The target is a GIY-YIG domain-containing protein from the Parcubacteria group, and it sets a binder a mixed problem. Its surface is crowded with lysines and arginines, which favor acidic or hydrogen-bonding partners. Scattered among them are greasy and aromatic side chains, which favor close, water-excluding contact. A good binder has to satisfy both kinds of chemistry at once.

Everything here, structures and binding effects alike, is computed; none of it is measured.

Target sequence: MAYLYILKTSKNTYYVGSTNDIEQRLSYHQSGKVKSTKDKLPVTLVFKEYYKTKAEAQLKEYKLKRWKSKRMLEGVIKQGPIVQNP

The starting binder is an antibody Fv, a heavy and a light chain marked H: and L:, each numbered sequentially from its first residue. The model finds no reliable pose for it on the target.

Starting design: VH: QVQLQESGPGLVKPSETLSLTCTVSGGSISNYFWSWIRQPPGKGLEWIGYIDYSESTDYNPSLRSRVTISVDTSKNQFSLKLSSVTAADTAVYYCARLYVQPILLYEYFDIWGQGTMVTVSS VL: DIQMTQSPSSLSASVGDRVTITCQASQDIFKPVNWYQQKPGKAPKLLIYDASNLHTGVPSRFSGSGSGTDFTFTISSLQPEDIATYYCQQTFDEYFTFGLGTKVDIK

This is the structural model for those sequences.
């Protein structure tokens, strides 16, 4: 079982991650132990979602990181459609 | 209806740069992800990379050092440059539209060009 | 990177036969497997996305199933126009790896 999560940074950027322990991982971010977010503290948890398997969580983390779209991330946070073309 | 058409030289010399253009008609390039895929003669398919509507790119790691994909929205076109080609780069090259649904995690190529053969030979 | 082992590499069947093609991923990829049909001299055509979803306009004799490592594509009743090569594709990682294809012929 794993979590996908999204943090909003103090610089209004987003960090996407996955973990099997959300409370511990969030503590690591807030204490400055995560290189990619340490210069953008504080961070706020804005989305989390449970998955049965690590592969499911990693798939979504991987895709969201690849797409590099603030608009897509904000759509996921709202749990609604982002862009659907006819 | 949206249609894609590849264009460019069919013959490229070794060590030179392969350069192709895909023209999109019947729809706007600004709203989608656009991709290149290739198929060596008698072999399977290999994804090369894509460019999205914000001009962000992602490339197959096996080709990343040699690939540049770009877009020209004024011409409704996107292009491929593959540098330092060898005979192993001989293939039919397709452009394709990549459909992306980030909540449901769908990624698939729903519209393809007809393909253009590129031969790398001296 | 993720290997997609597609089998068989070729098959021959009679019109009306049930045809089954498999793809095995080298690791658990959950679900993101697509199936394409490619007729000689033509571009591939999407049939199935995300293991089991039928793309718009695709005949209902085509279906897909599976999750994890094992994925199956089925033609319930083979038709003459189904002569083609079929490819699976994973979209789990940044390789978007295709299987090597299965050539389907009519006896």
């Amino acid at each position: 079982m794993a979590y996908l999560y999204i943090l909003k940074t103090s610089k209004n950027t987003y960090y996407v991650g996955s973990t099997n322990d959300i409370e511990q991982r969030l503590s690591y971010h807030q204490s400055g132990k995560v290189k990619s977010t340490k210069d953008k503290l504080p961070v706020t948890l804005v989305f989390k979602e449970y998955y049965k398997t690590k592969a499911e969580a990693q798939l979504k983390e991987y895709k969201l990181k690849r797409w590099k779209s603030k608009r897509m991330l904000e759509g996921v946070i709202k749990q609604g459609p982002i862009v659907q073309n006819p | 209806q949206v249609q894609l058409q590849e264009s460019g030289p069919g013959l490229v010399k070794p060590s030179e740069t392969l350069s192709l253009t895909c023209t999109v008609s019947g729809g706007s390039i600004s709203n989608y992800f656009w991709s290149w895929i290739r198929q060596p003669p008698g072999k399977g398919l290999e994804w090369i990379g894509y460019i999205d509507y914000s001009e962000s790119t992602d490339y197959n790691p096996s080709l990343r050092s040699r690939v540049t994909i770009s877009v020209d929205t004024s011409k409704n076109q996107f292009s491929l440059k593959l540098s330092s080609v060898t005979a192993a780069d001989t293939a039919v090259y397709y452009c394709a539209r990549l459909y992306v649904q980030p909540i449901l995690l769908y990624e698939y190529f729903d519209i393809w060009g007809q393909g253009t053969m590129v031969t790398v030979s001296s | 990177d993720i290997q997609m082992t597609q089998s068989p590499s070729s098959l021959s069947a009679s019109v009306g036969d049930r045809v089954t093609i498999t793809c095995q991923a080298s690791q658990d990829i959950f679900k993101p497997v697509n199936w394409y049909q490619q007729k000689p001299g033509k571009a591939p055509k999407l049939l199935i996305y995300d293991a089991s979803n039928l793309h718009t306009g695709v005949p209902s004799r085509f279906s897909g199933s599976g999750s994890g490592t094992d994925f199956t594509f089925t033609i319930s009743s083979l038709q003459p126009e189904d002569i083609a090569t079929y490819y699976c594709q994973q979209t789990f990682d940044e390789y978007f790896t295709f299987g090597l294809g299965t050539k389907v012929d009519i006896k």

Each mutation below is tried on the working design, the best one so far.

### Trial 1: H:L105D

In the H:L105D mutant, the binder's predicted hold on the target is weaker, so the working design stays as it is. H:Leu105 sits in the third heavy-chain loop, CDR-H3. Neither version has a dependable pose, so there are no contacts to compare. The mutation swaps a greasy side chain for a short, negatively charged one, and losing that greasy surface may be what hurts.

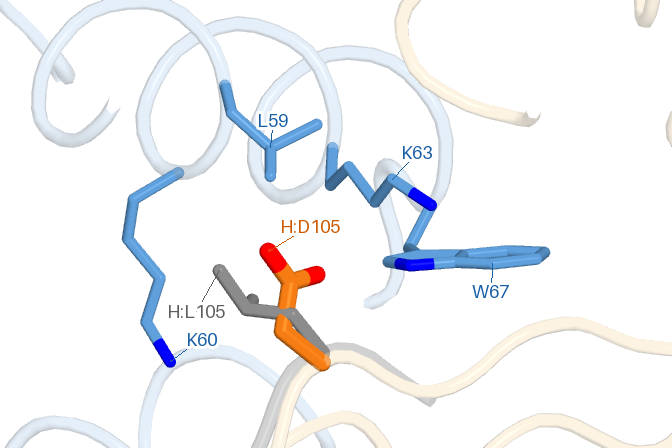
H:L105D in close-up, with the old side chain in gray, the new one in orange and target residues Leu59, Lys60, Lys63 and Trp67 in blue. These views use one predicted model apiece and draw its polar contacts as dashes; the text counts only contacts that most of the models share.

### Trial 2: H:Y99N

The H:Y99N mutant's predicted binding roughly parallels that of the working design, and the mutation is not carried forward. H:Tyr99 is also in CDR-H3. Asparagine removes its aromatic ring and leaves a small polar group. With no trustworthy pose before or after, the model can't show whether this residue meets the target at all.

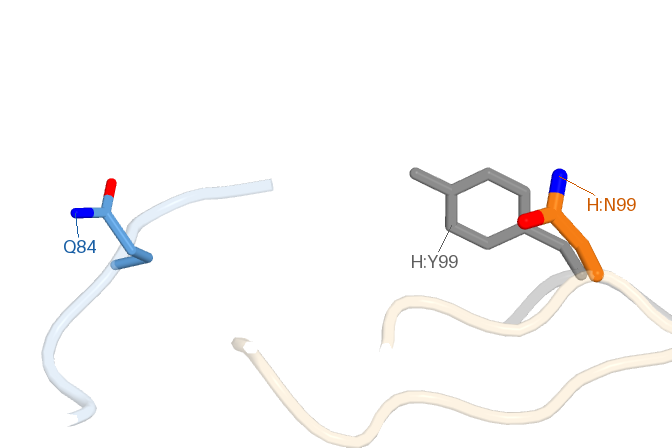
H:Y99N in close-up, with target residue Gln84.

### Trial 3: L:D93I

Against the working design, L:D93I likely ties on binding, and the working design is kept. L:Asp93 lies in CDR-L3, the light chain's third loop. The mutation trades a negative charge for a branched, greasy side chain, a big chemical change with little predicted effect. Again, neither version is placed confidently, so contacts offer no explanation.

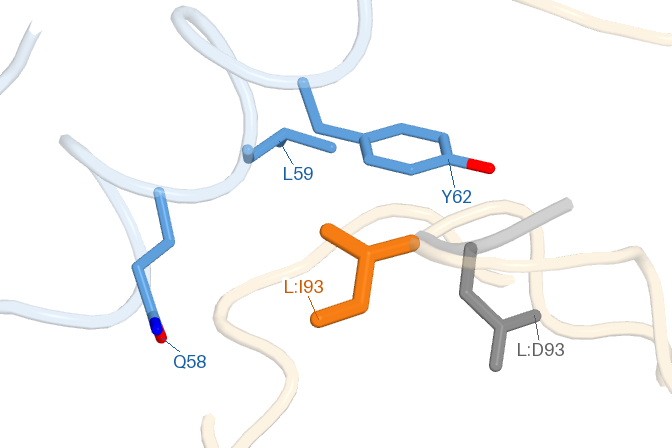
L:D93I in close-up, with target residues Gln58, Leu59 and Tyr62.

### Trial 4: H:E107K

The H:E107K mutant shows reduced predicted binding to the target, and the mutation is dropped. H:Glu107, near the end of CDR-H3, goes from negative to positive. No reliable contacts exist for either version, but a plausible reason is charge: the target is rich in lysine and arginine, which should repel another lysine.

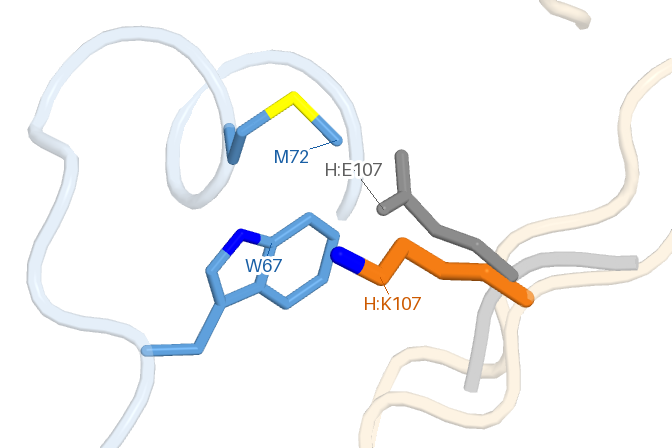
H:E107K in close-up, the old binder laid onto the new pose, with target residues Trp67 and Met72.

### Trial 5: H:T57Y

In the H:T57Y mutant, the predicted hold on the target is about unchanged, so the working design stands. H:Thr57 is in CDR-H2, the second heavy-chain loop. Tyrosine is much larger and brings an aromatic ring, but without a settled pose the model gives no sign that the ring finds a partner.

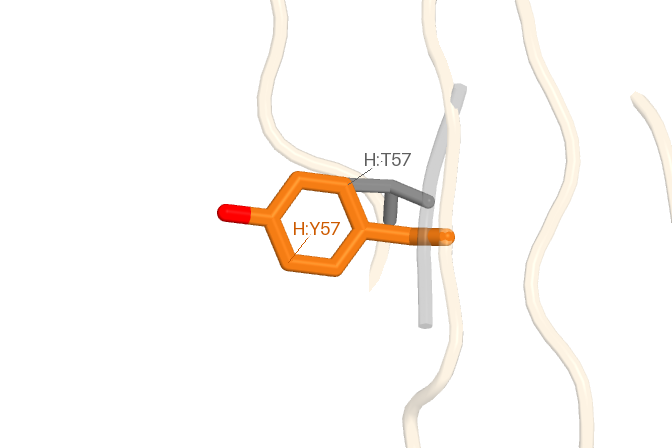
H:T57Y in close-up; no target residue is close enough to be drawn.

### Trial 6: L:P32Q

The L:P32Q mutant is predicted to outperform the working design by a large margin, and it becomes the new working design. Position 32 is in CDR-L1, the light chain's first loop. The proline version has no confident pose; the glutamine version does. In it, L:Gln32 rests against target Leu59 and hydrogen-bonds with target Lys63. Glutamine's polar side chain can make that bond where proline's cannot, which probably helps.

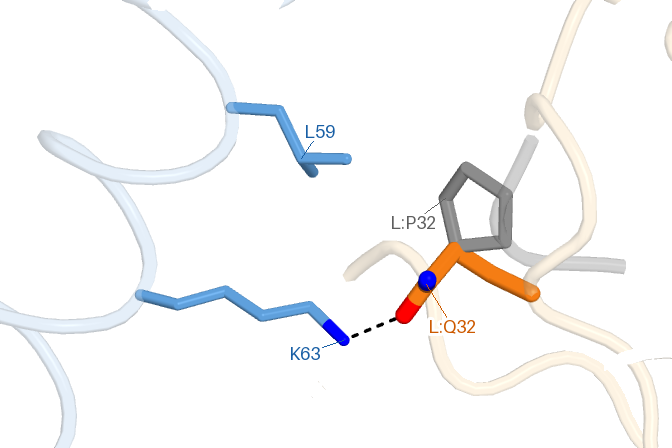
L:P32Q in close-up, with target residues Leu59 and Lys63.

### Trial 7: H:L105E

Against the working design, H:L105E likely loses on binding, and heavily, so it is set aside. In the working design, H:Leu105 nestles among target Leu59, Lys60, Lys63 and Trp67. With glutamate there, the confident pose disappears. Two lysines nearby might seem to welcome an acid, but the likelier reading is that a charged group fits poorly where leucine makes greasy contact.

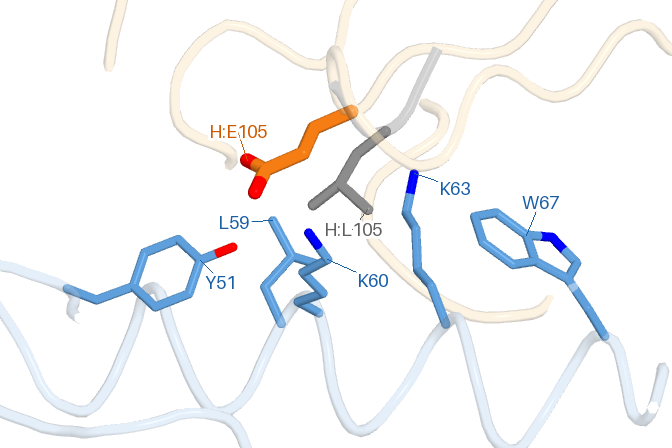
H:L105E in close-up, the mutant laid onto the earlier design's pose, with target residues Tyr51, Leu59, Lys60, Lys63 and Trp67.

### Trial 8: H:V100T

The H:V100T mutant shows greatly reduced predicted binding to the target, and the working design is retained. H:Val100, in CDR-H3, lies against target Trp67 and Met72. Threonine is close to valine in size but carries a hydroxyl, and the mutant has no confident pose. The likely cost is putting a polar group against two greasy partners.

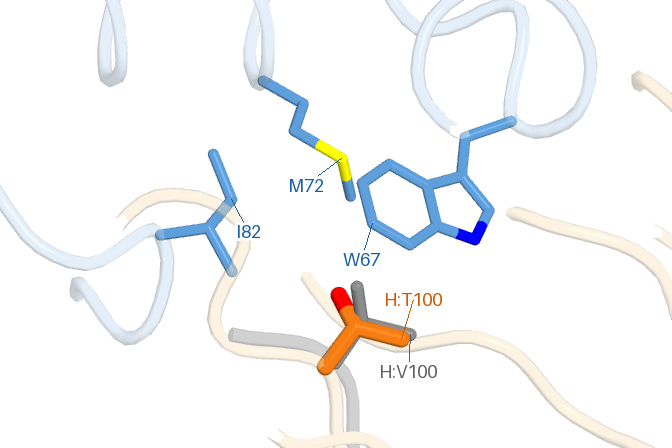
H:V100T in close-up, the mutant laid onto the earlier design's pose, with target residues Trp67, Met72 and Ile82.

### Trial 9: H:F33I

In the H:F33I mutant, the predicted hold on the target is weaker, so phenylalanine stays. H:Phe33, in CDR-H1, touches target Trp67 and Met72; isoleucine keeps only Trp67. Contacts also vanish elsewhere: H:Asp58 with target Arg66, H:Leu105 with Trp67, and L:Gln32 with Leu59. Isoleucine is greasy too, so the loss may come from its smaller, non-aromatic shape.

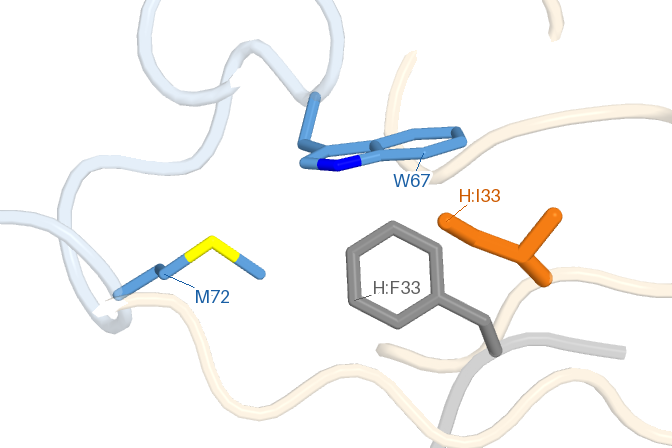
H:F33I in close-up, with target residues Trp67 and Met72.

### Trial 10: H:L105F

The H:L105F mutant's predicted binding falls far below that of the working design, and leucine is kept. Phenylalanine still meets target Lys60, Lys63 and Trp67 and adds Leu64, but it gives up Leu59. Nearby, the backbone of H:Ile103 loses its hydrogen bond to target Lys60. The new side chain is greasy as well, so its bulk is the probable problem.

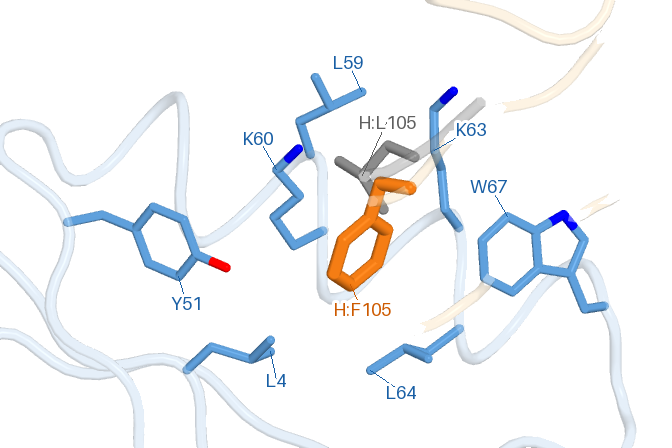
H:L105F in close-up, with target residues Leu4, Tyr51, Leu59, Lys60, Lys63, Leu64 and Trp67.

### Trial 11: H:P102V

Against the working design, H:P102V likely loses on binding, and it goes no further. H:Pro102, in CDR-H3, covers target Trp67, Met72, Val76 and Ile82. Valine holds on to Met72 alone and picks up Lys63 and Leu64 as the whole pose shifts. H:Tyr50 and H:Leu98 gain contact with Trp67, and H:Leu104 with Ile82, while H:Asp58, H:Leu105 and L:Gln32 lose theirs with Arg66, Trp67 and Leu59. Proline's rigidity may help hold the loop in its better arrangement.

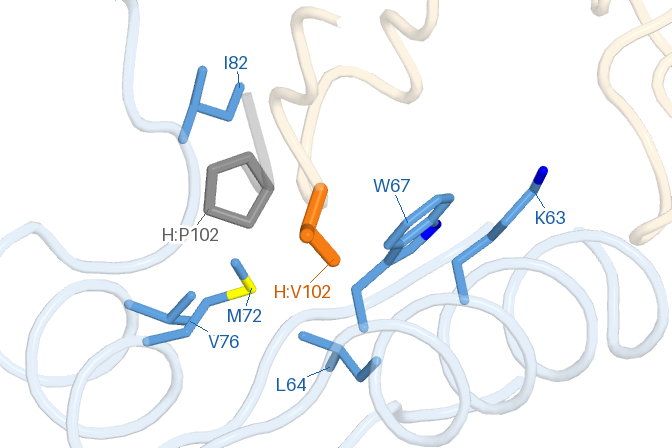
H:P102V in close-up, with target residues Lys63, Leu64, Trp67, Met72, Val76 and Ile82.

### Trial 12: L:D93R

The L:D93R mutant shows improved predicted binding to the target, and it becomes the working design. Both L:Asp93 and L:Arg93 lie against target Tyr62. The mutant loses a backbone hydrogen bond from this position to target Arg66, as well as H:Asp58's contact with Arg66 and L:Glu94's hydrogen bond to Tyr62. On contacts alone it should look poorer, so they don't explain the gain.

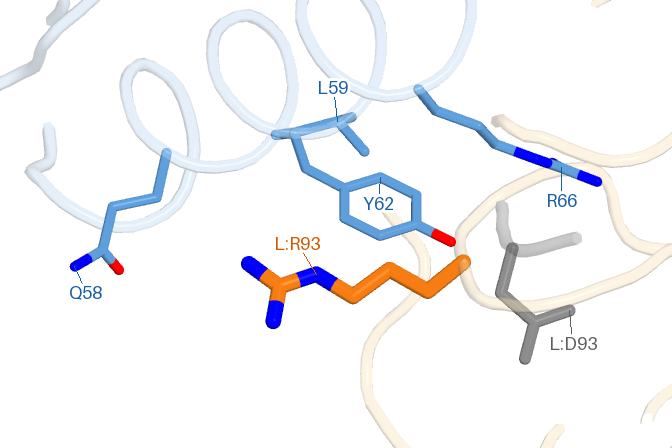
L:D93R in close-up, with target residues Gln58, Leu59, Tyr62 and Arg66.

### Trial 13: L:E94L

In the L:E94L mutant, the predicted hold on the target is stronger, and the mutation is carried forward. Position 94, next door in CDR-L3, hydrogen-bonds through its backbone to target Tyr62 both before and after. What leucine adds is side-chain contact with target Arg66. Giving up glutamate's charge beside an arginine might look costly, but the added greasy contact seems to more than make up for it.

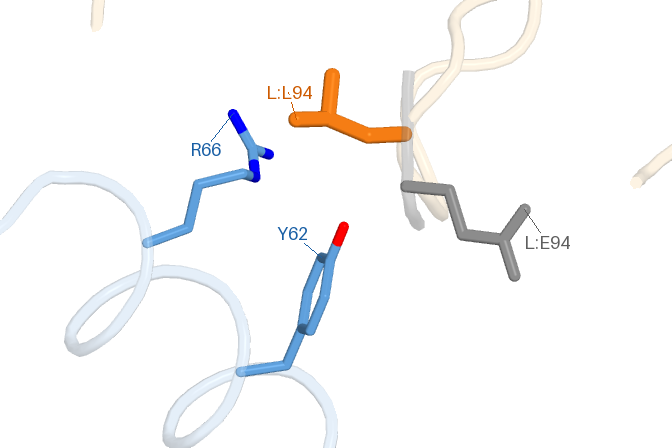
L:E94L in close-up, with target residues Tyr62 and Arg66.

### Trial 14: H:E55G

The H:E55G mutant's predicted binding about parallels that of the working design, which stays in place. H:Glu55 is in CDR-H2 and has no lasting contact with the target; neither does glycine. Removing a side chain that isn't engaged would be expected to change little.

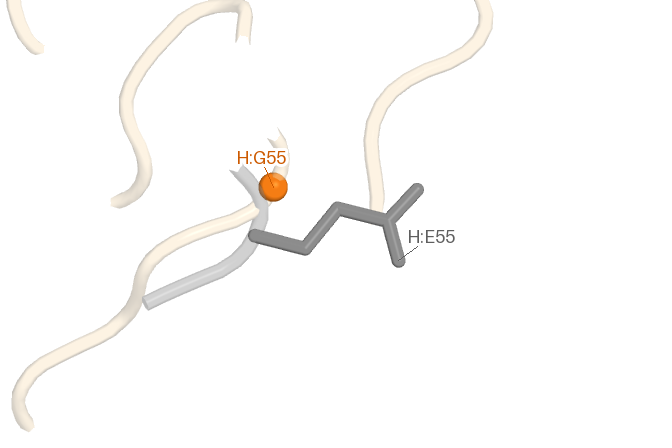
H:E55G in close-up; no target residue is close enough to be drawn.

### Trial 15: L:R93S

Against the working design, L:R93S likely loses on binding by a wide margin, so arginine remains. Serine gives up the contact with target Tyr62, though its backbone now hydrogen-bonds to target Arg66. Elsewhere, H:Tyr50 loses its hydrogen bond to Arg66, the backbone of H:Leu105 loses one to Lys63, and L:Gln32 no longer touches Leu59. Serine is probably too short to cover Tyr62.

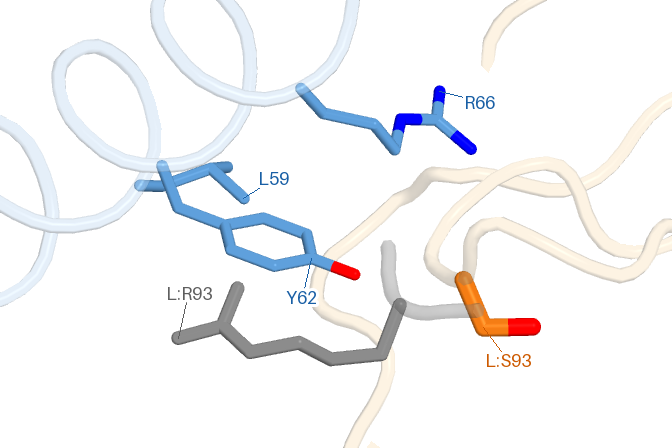
L:R93S in close-up, with target residues Leu59, Tyr62 and Arg66.

### Trial 16: H:L105V

The H:L105V mutant shows reduced predicted binding to the target, and leucine keeps its place. Valine still meets target Lys60 and Trp67, and the backbone hydrogen bond to Lys63 survives. Side-chain contact with Leu59 and Lys63 is lost. Valine is just as greasy in character but smaller, so it likely fills the space less well.

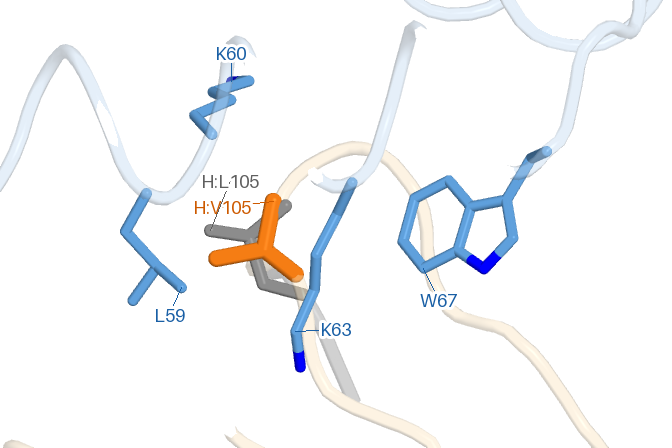
H:L105V in close-up, with target residues Leu59, Lys60, Lys63 and Trp67.

### Trial 17: H:Y50F

In the H:Y50F mutant, the predicted hold on the target is far weaker, and the working design is unchanged. H:Tyr50, in CDR-H2, hydrogen-bonds with target Arg66. Phenylalanine keeps the ring but lacks the hydroxyl, and it makes no steady contact. The backbone hydrogen bond from H:Leu105 to target Lys63 goes too. Losing the hydroxyl is the likely root of the drop.

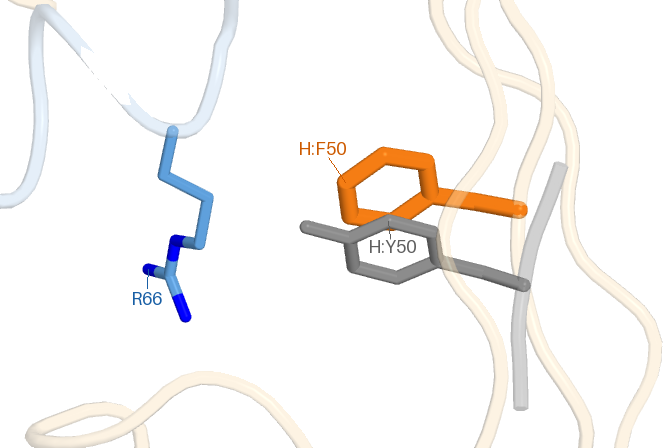
H:Y50F in close-up, with target residue Arg66.

### The final design

The best design overall is the starting Fv with three light-chain mutations, L:P32Q, L:D93R and L:E94L. It is predicted to bind far better than the start, in a confident pose.

Final design: VH: QVQLQESGPGLVKPSETLSLTCTVSGGSISNYFWSWIRQPPGKGLEWIGYIDYSESTDYNPSLRSRVTISVDTSKNQFSLKLSSVTAADTAVYYCARLYVQPILLYEYFDIWGQGTMVTVSS VL: DIQMTQSPSSLSASVGDRVTITCQASQDIFKQVNWYQQKPGKAPKLLIYDASNLHTGVPSRFSGSGSGTDFTFTISSLQPEDIATYYCQQTFRLYFTFGLGTKVDIK

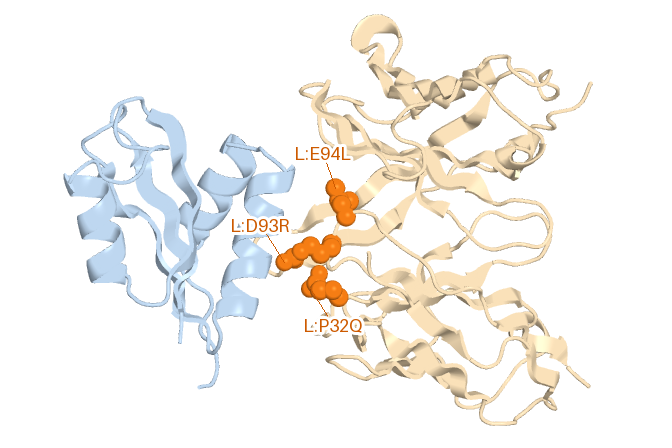
The whole final complex, with the target in pale blue, the binder in pale orange and the side chains that differ from the start as orange spheres.

### What this target wants from a binder

The predictions favor a greasy CDR-H3 core set against target Trp67 and its neighbors. Position H:105 wants leucine: acids, a larger ring and a smaller valine all rank lower. H:100 favors valine over threonine, H:102 proline over valine, and H:33 phenylalanine over isoleucine.

Around that core, polar groups answer the target's basic residues. H:Tyr50 needs its hydroxyl for Arg66. H:Glu107 forms salt bridges with Lys63 and Arg66 in the final model, which fits the poor showing of lysine there, though that mutant was tried before any pose was reliable.

On the light chain, L:32 favors glutamine, which reaches both Leu59 and Lys63. L:93 favors a long arginine over aspartate or serine, for reasons the contacts only partly explain, and L:94 favors leucine over glutamate.

The main things to avoid are charge or added polarity in the greasy core, a lysine at H:107 and a short side chain at L:93. H:55 looks free to vary. H:57 and H:99 may be as well, but they were tested only without a reliable pose, so that remains open.